The target was the bacterial polymerase beta nucleotidyltransferase domain-containing protein, possibly a single domain of it.

Target sequence: MTTEQQIVATFLPFAPEKIILFGSQAHGGNDEFSDIDLIIVYKTEKRFMDRLRDLYMAWNFSKAVDILAYTPDEFNMMIRENPFIQDAVANGKTLYARPH

Starting nanobody, numbered sequentially rather than by an antibody scheme: QVQLQESGGGLVQAGGSLRLSCAASGNSFSLNSMGWYRQAPGKEREFVAAIFRGGNKYYADSVKGRFTISRDNAKNTVYLQMNSLKPEDTAVYYCASISLGYWGQGTQVTVSS

A model of the two together, with the target as the first chain:
């Protein structure tokens, strides 16, 4: 199972709208020691910290992961207003998007 | 609830160095993904550097090789070491929680030629 397949399989149970891989793993500069950087967009009423706890507890692979966890509304605001997120989305790799 | 307090700004001559600090109070999760941004007069706010919980670091091309972001998780503090400063680095520098969208009040950095 590839790293990307592992990511999608791990987080699909959260019913995400979108999973985006960014950073070195997205641009083909990845090696076996590079951390995984993810944006996970899913509907939730949980506060940010509770989202992170849930998502990190689901991750059970040895490679380290960093997660930005947004609701769809938060994500739409961030891509409008935050230059770092704009760049991450524009140059990242969408691993999963919910069918319309 | 997260409060971000920047410090370390000031006036410095071109070629000089400054270290900015950002102390985060409240919830320790606010340090998972932290960043520095800057805004010069009459310009849009731009990204400078970010550090994630896992230690991954990102830099804008304009500062790569000159600026270093770091963190001290025991002190809930994020740092920006700025070396080889140029007049175009003059701006108000903001610490931010990228994860939560909170911003500090900013600290002025002025680089004279």
């Amino acid at each position: 199972m590839t790293t990307e397949q592992q990511i999608v399989a791990t987080f699909l149970p959260f019913a995400p709208e979108k999973i985006i891989l960014f950073g070195s793993q997205a641009h083909g500069g990845n090696d076996e020691f590079s951390d995984i950087d993810l944006i996970i967009v899913y509907k939730t009423e949980k506060r940010f910290m509770d989202r992170l706890r849930d998502l990190y507890m689901a991750w059970n692979f040895s490679k380290a992961v960093d997660i930005l966890a947004y609701t769809p509304d938060e994500f739409n605001m961030m891509i409008r207003e935050n230059p770092f997120i704009q760049d991450a989305v524009a140059n990242g790799k969408t691993l999963y998007a919910r069918p319309h | 609830q997260v409060q971000l307090q920047e410090s370390g700004g000031g006036l410095v001559q071109a070629g000089g160095s400054l270290r900015l600090s950002c102390a985060a109070s409240g919830n320790s999760f606010s340090l998972n993904s932290m960043g520095w941004y800057r805004q010069a007069p009459g310009k849009e706010r731009e990204f400078v550097a970010a550090i994630f919980r896992g230690g991954n670091k990102y830099y804008a091309d304009s500062v790569k090789g000159r600026f270093t972001i770091s963190r001290d998780n025991a002190k809930n503090t994020v740092y920006l070491q700025m070396n080889s400063l140029k007049p175009e680095d003059t701006a108000v520098y903001y610490c931010a929680s990228i994860s939560l969208g909170y911003w500090g009040q900013g600290t002025q950095v002025t680089v004279s030629s």

Every structure and binding outcome here was computed, and none was measured.

The first step made two replacements in the binder, F29Y in CDR1 and G54W in CDR2. For predicted binding, the pair was detrimental. One added a hydroxyl and the other put a bulky ring on a flexible glycine, but neither the starting design nor the variant could be placed reliably on the target, so contacts offered no explanation. The starting design was kept.

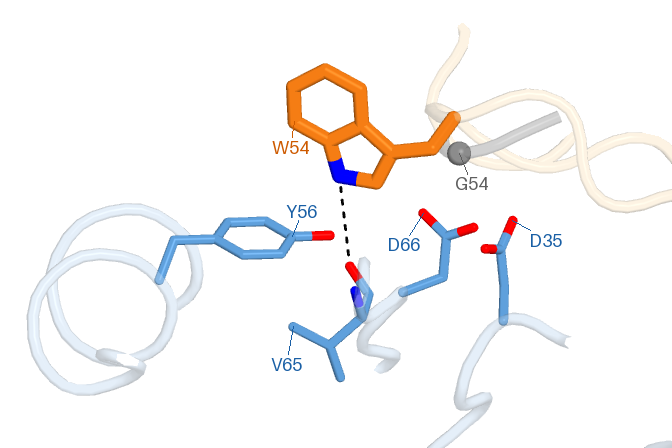
G54W is shown near target D35, Y56, V65 and D66, with the old side chain gray, the new one orange and target residues blue. Dashes in these pictures mark polar contacts in a single prediction; the text counts only contacts that most of the models share.

Binding was next evaluated for I98L and G101N in CDR3, which together were predicted to help. A defined pose now appeared. L98 lay against target F84 and hydrogen-bonded through its backbone to target Y70, while N101 rested on target M77 and M78 and hydrogen-bonded to E81. Leucine suits an aromatic surface, and asparagine can supply a donor that glycine's missing side chain cannot. Either may have anchored the loop, and both were carried forward.

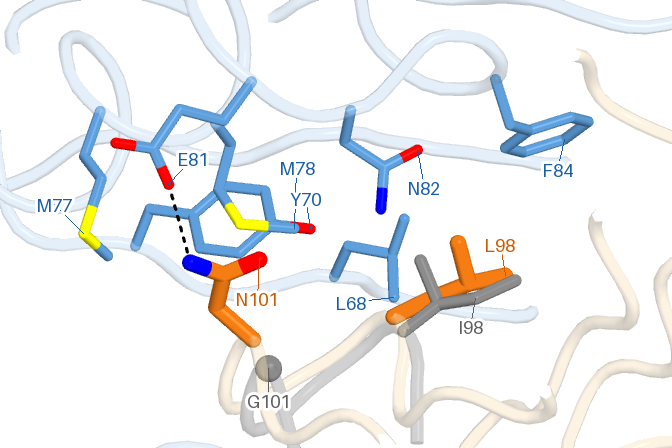
I98L and G101N are shown with target Y70, M77, M78, E81 and F84.

With S28L and N32R in CDR1 and L100Y in CDR3, predicted binding went down sharply. Binder S28 had rested on target M49, N32 had grazed F48 and M49, and L100 had leaned on F48. After the replacements there was no dependable pose. Three larger side chains, one of them charged, may have crowded this hydrophobic patch, and the set was discarded.

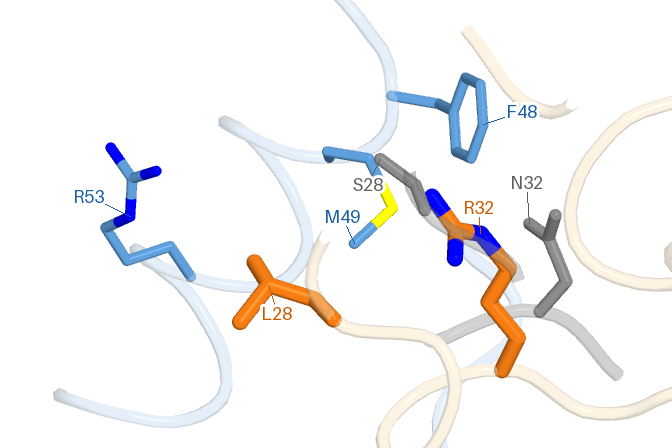
N32R and S28L are shown beside target F48, M49 and R53.

For S28D in CDR1 and F52L in CDR2, the computed verdict was favorable. D28 gave up serine's contact with target M49 and found no lasting partner. Binder F52 had lain against target F22, D66, L68 and F84, whereas L52 met F22, D37 and D66. A smaller hydrophobic side chain may have let CDR2 settle better beside the aspartates, though its effect was not separated from that of S28D. Both joined the best design so far.

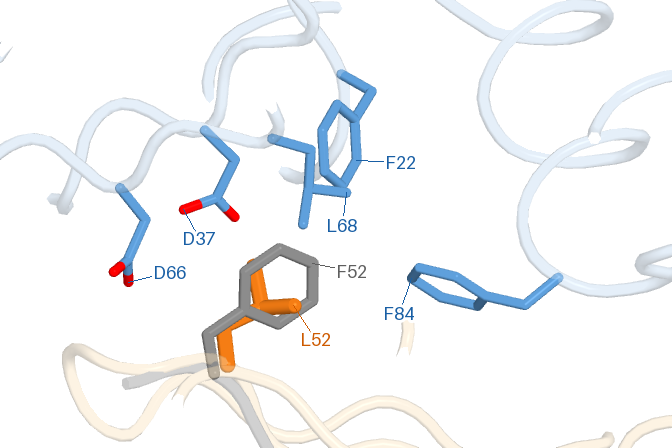
F52L is shown among target F22, D37, D66, L68 and F84.

The variant with G54R in CDR2 and S99V in CDR3 had a predicted affinity about level with the best design so far. R54 kept glycine's backbone hydrogen bond to target D66, packed against that residue and bonded to the backbone of V65. V99 touched target F48, as serine had. Elsewhere, binder D28 and L31 reached target M49 and binder R53 made a backbone bond to D66, but binder N56 left target D35. The added contacts brought no net gain, and neither replacement was kept.

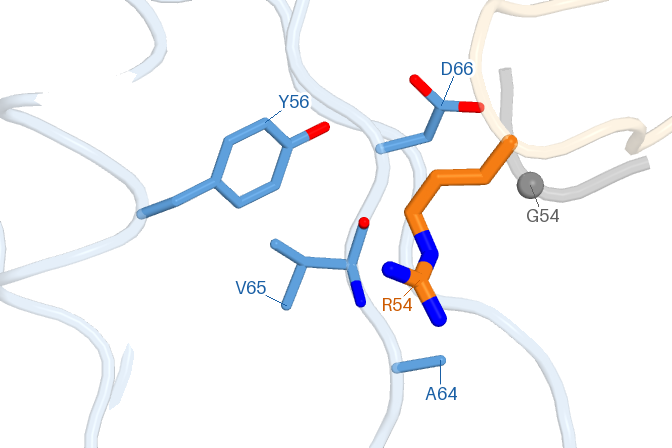
G54R is shown with target Y56, A64, V65 and D66.

The next step paired G54R with R53G, and modelled binding moved upward. Binder R53 had packed against target Y56. Now R54 took over that contact while also lying against D66, and the backbones of both G53 and R54 hydrogen-bonded to D66. Binder Y58 also gained contact with target D37. Since R54 had brought no gain alongside R53 and V99, the flexibility of a neighboring glycine may have helped it fit. Both replacements were retained.

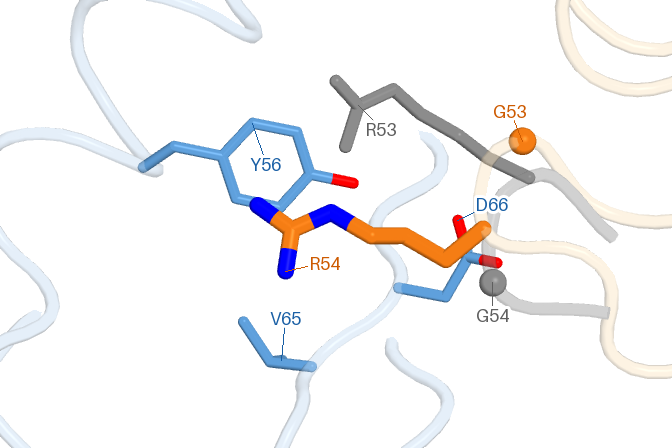
G54R and R53G are shown against target Y56, V65 and D66.

For predicted binding, N56R in CDR2 combined with S99V was neutral. Binder N56 had hydrogen-bonded to target D37, and R56 formed salt bridges with both D35 and D37. V99 again preserved the contact with target F48, and binder S30 reached M49. Arginine complemented the acidic site, but the cost of removing water from charged groups, or the accompanying valine, may have offset that advantage. The pair was set aside.

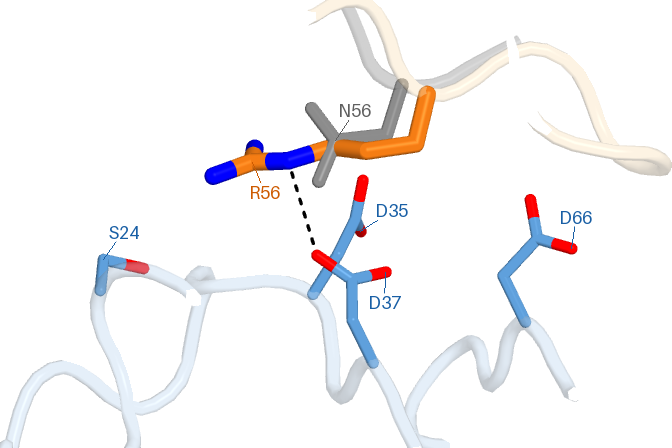
N56R is shown near target S24, D35, D37 and D66.

D28T in CDR1 and G55D in CDR2 were then evaluated and were predicted to hurt binding. Binder D28 had brushed target R47, while T28 had no regular partner. D55, like the glycine before it, only skimmed target D66, but it brought a negative charge close to another. Binder S30 gained target M49, and Y58 lost its packing on D37. Charge repulsion or reduced loop flexibility could explain the decline, and neither replacement was adopted.

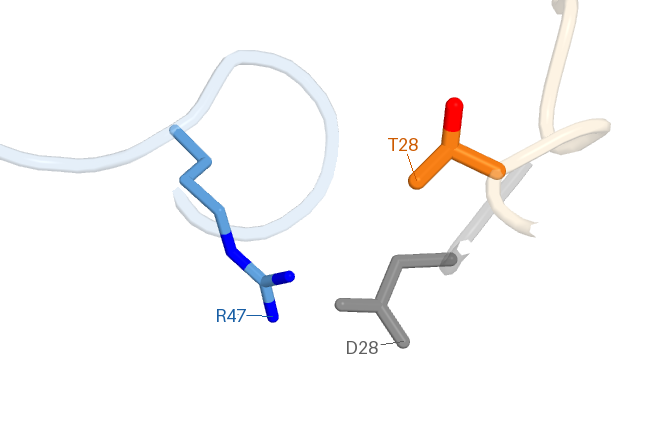
D28T is shown beside target R47.

What happened with N32L in CDR1 and N101Y in CDR3 was that predicted binding went down. Position 32 traded target M49 for F48. Y101 preserved asparagine's contact with target M77 and its hydrogen bond to E81, and added packing against M78 and E81. The contacts did not explain the loss, a reminder that covering more surface need not improve a design. Both asparagines stayed.

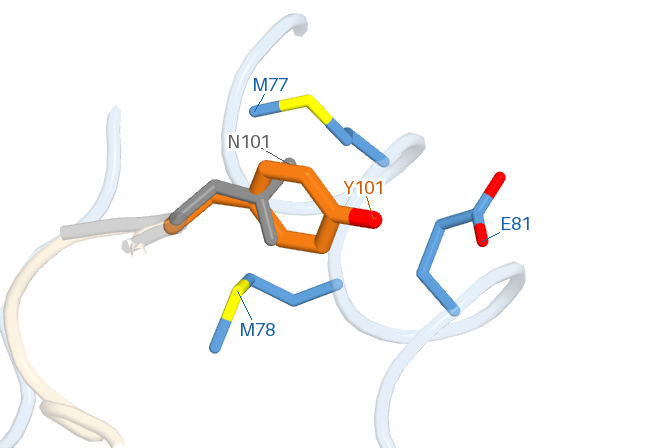
N101Y is shown with target M77, M78 and E81.

For three replacements in CDR2, L52R, G55Y and N56K, the predicted verdict was strongly unfavorable. R52 formed a salt bridge with target D37 but lost leucine's contact with F22. K56 paired with target D37 and D66, and Y55 found no consistent partner. Meanwhile binder G53 and R54 lost their backbone bonds to D66, and R54 left target Y56. The new ion pairs apparently came at the expense of the loop's fit, and the set was dropped.

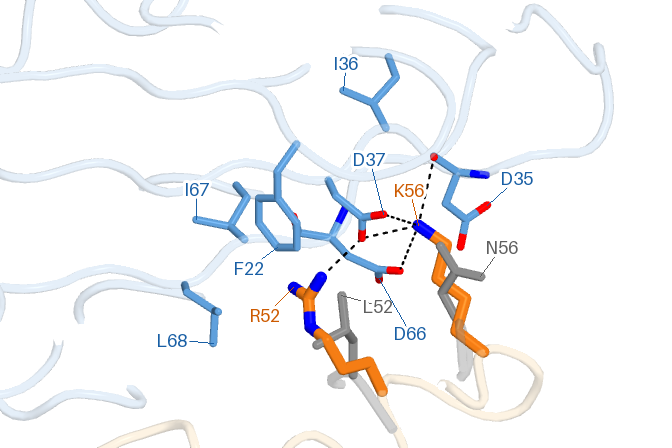
L52R and N56K are shown among target F22, D35, D37, D66 and L68.

The variant carrying Y58D in CDR2 and S97L in CDR3 sank far below the best design so far in predicted affinity. Binder Y58 had packed against target F22, G23, D37 and F84 and hydrogen-bonded to D37, while S97 had only grazed M78 and N82. The variant had no reliable pose. Aspartate removed a well-connected ring and placed an acid near D37, a plausible cause, although leucine's bulk may also have contributed. Neither was kept.

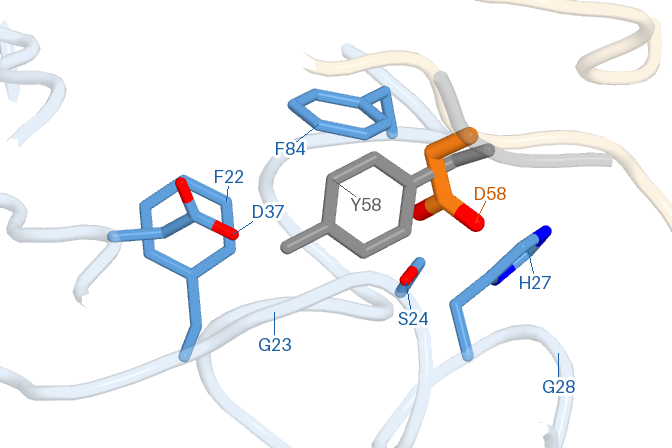
Y58D is shown with target F22, G23, D37 and F84.

After A50Y in CDR2 and L98S in CDR3, modelled binding moved steeply downward. Y50 touched target F84, as alanine had, without gaining another partner. S98 retained the backbone bond to target Y70 but lost leucine's packing against F84 and I85. This suggested that the backbone bond could not substitute for hydrophobic cover, though tyrosine may also have been too large at position 50. A50 and L98 remained.

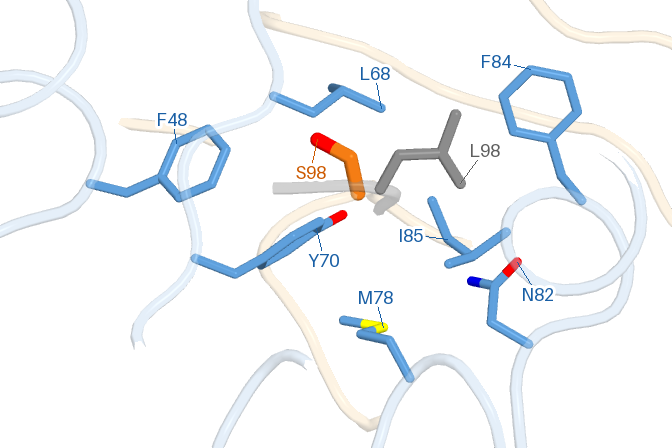
L98S is shown near target F48, Y70, F84 and I85.

For predicted binding, G53S together with N56Y in CDR2 was highly detrimental. S53 hydrogen-bonded to target Y56 and D66, in place of glycine's backbone bond to D66. The new binder tyrosine bonded to target D35 but abandoned D37, and binder L98 lost contact with target I85. A change reaching as far as CDR3 hinted that the whole binder had shifted. The pair was rejected.

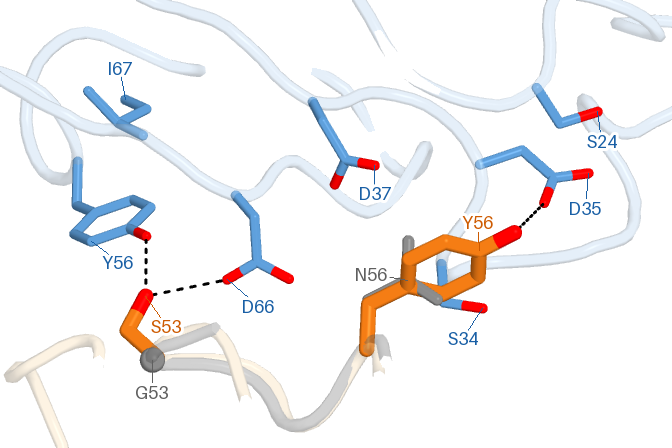
N56Y and G53S are shown with target D35, D37, Y56 and D66.

Binding was evaluated for N56L in CDR2 with L98Y and N101T in CDR3, which were predicted to hurt it severely. No trustworthy pose remained. Leucine could not reproduce the hydrogen bond from binder N56 to target D37, tyrosine was bulkier than the leucine fitted against F84 and I85, and threonine may have been too short to reach E81. Any of these could have mattered, and none was carried forward.

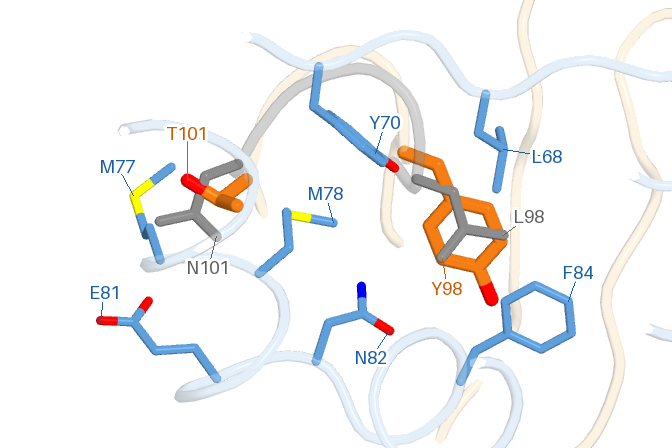
L98Y and N101T are shown near target Y70, M77, E81 and F84.

With M34A in CDR1, N56R in CDR2 and L100S in CDR3, predicted binding went up. R56 again exchanged a hydrogen bond to target D37 for salt bridges with D35 and D37. Position 34 had no steady target contact before or after, and position 100 went from brushing F48 to brushing M78. Binder N101 now packed against target E81, and framework W103 reached P83. Because N56R had been neutral with S99V, the two smaller side chains may have helped indirectly by letting the binder seat differently. All three entered the best design so far.

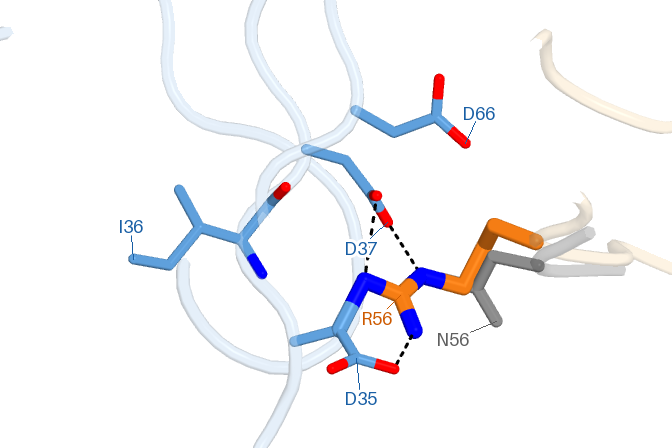
N56R is shown with target D35, I36, D37 and D66.

For D28S in CDR1 with L52K and R54A in CDR2, the computed verdict was very unfavorable. Position 28 remained barely within reach of target R47. K52 gained a salt bridge with target D37 but lost F84, and A54 kept the backbone bond to D66 but no longer touched target Y56. Binder N101 regained its hydrogen bond to E81, yet N32 lost M49, G55 lost a backbone bond to D66, and Y58 lost G23. These scattered losses probably outweighed the gains, and the set was discarded.

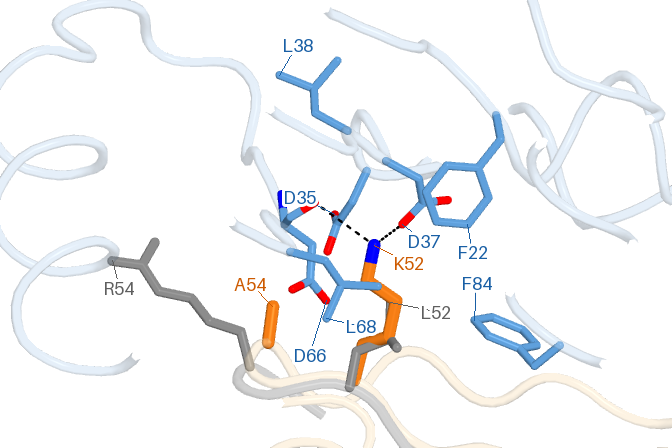
L52K and R54A are shown among target F22, D37, D66, L68 and F84.

The variant with A50V and L52R in CDR2 and N101V in CDR3 fell below the best design so far in predicted affinity. V50 kept contact with target F84, while V101 exchanged E81 for M78. R52 formed salt bridges with target D37 and D66 but left F22 and F84. Binder R54 swung from target Y56 toward D35 and A64, G55 lost its bond to D66, and N32 lost M49. Added charge again seemed to rearrange the loop, and the replacements were not kept.

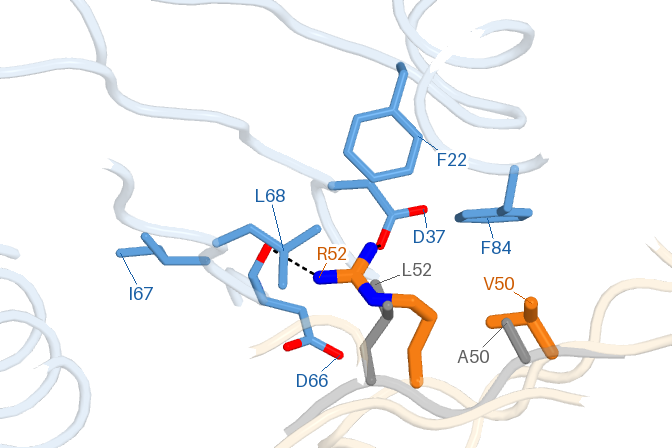
L52R and A50V are shown with target F22, D37, D66, L68 and F84.

After L52R and R56N in CDR2, modelled binding moved far downward. R52 kept contact with target F22 and F84 and formed salt bridges with D37 and D66. N56, however, offered only a hydrogen bond to target D35 in place of arginine's salt bridges, and binder G53, R54 and G55 all lost their backbone bonds to D66. Moving the charge to position 52 apparently pulled the loop off this aspartate, and the pair was dropped.

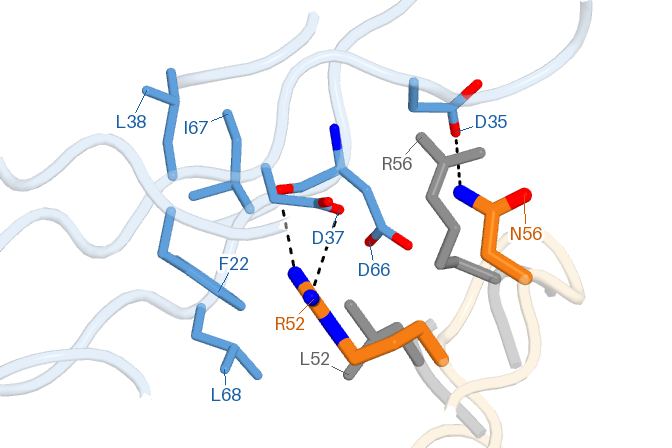
L52R and R56N are shown among target F22, D35, D37, D66 and L68.

The best design overall carried S28D, M34A, F52L, R53G, G54R, N56R, I98L, L100S and G101N. It had a confidently modelled interface and was predicted to bind far better than the starting design.

Final sequence: QVQLQESGGGLVQAGGSLRLSCAASGNDFSLNSAGWYRQAPGKEREFVAAILGRGRKYYADSVKGRFTISRDNAKNTVYLQMNSLKPEDTAVYYCASLSSNYWGQGTQVTVSS

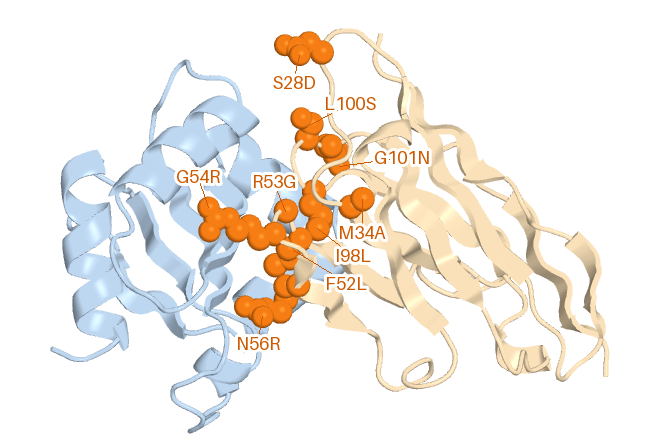
The final complex is shown with the target pale blue, the binder pale orange and the side chains that differ from the start as orange spheres.

The predictions favored a binder that covered the target's hydrophobic surface around F22, F84 and I85 while satisfying the neighboring aspartates. Around F84, that meant a small A50, leucines at 52 and 98, and aromatic rings at Y58 and at framework Y37 and F47. Binder Y58 also hydrogen-bonded to target D37, binder Y37 to N82, and the L98 backbone to Y70. At target D66, the favored arrangement was backbone hydrogen bonding from the flexible G53, R54, G55 turn, with R54 resting on target Y56 and binder R56 pairing with D35 and D37. At the edges, modest polar side chains sufficed: binder N32 on M49, S99 on F48 and N101 on M77 and E81.

The predictions disfavored variants that put arginine or lysine at binder position 52, acids at 55 or 58, larger residues at 32 or 50, or serine or tyrosine at 98. These replacements always came with others, so each is a caution rather than an isolated effect. Most consistently, new salt bridges were a poor trade when they cost the loop its backbone hydrogen bonds to target D66.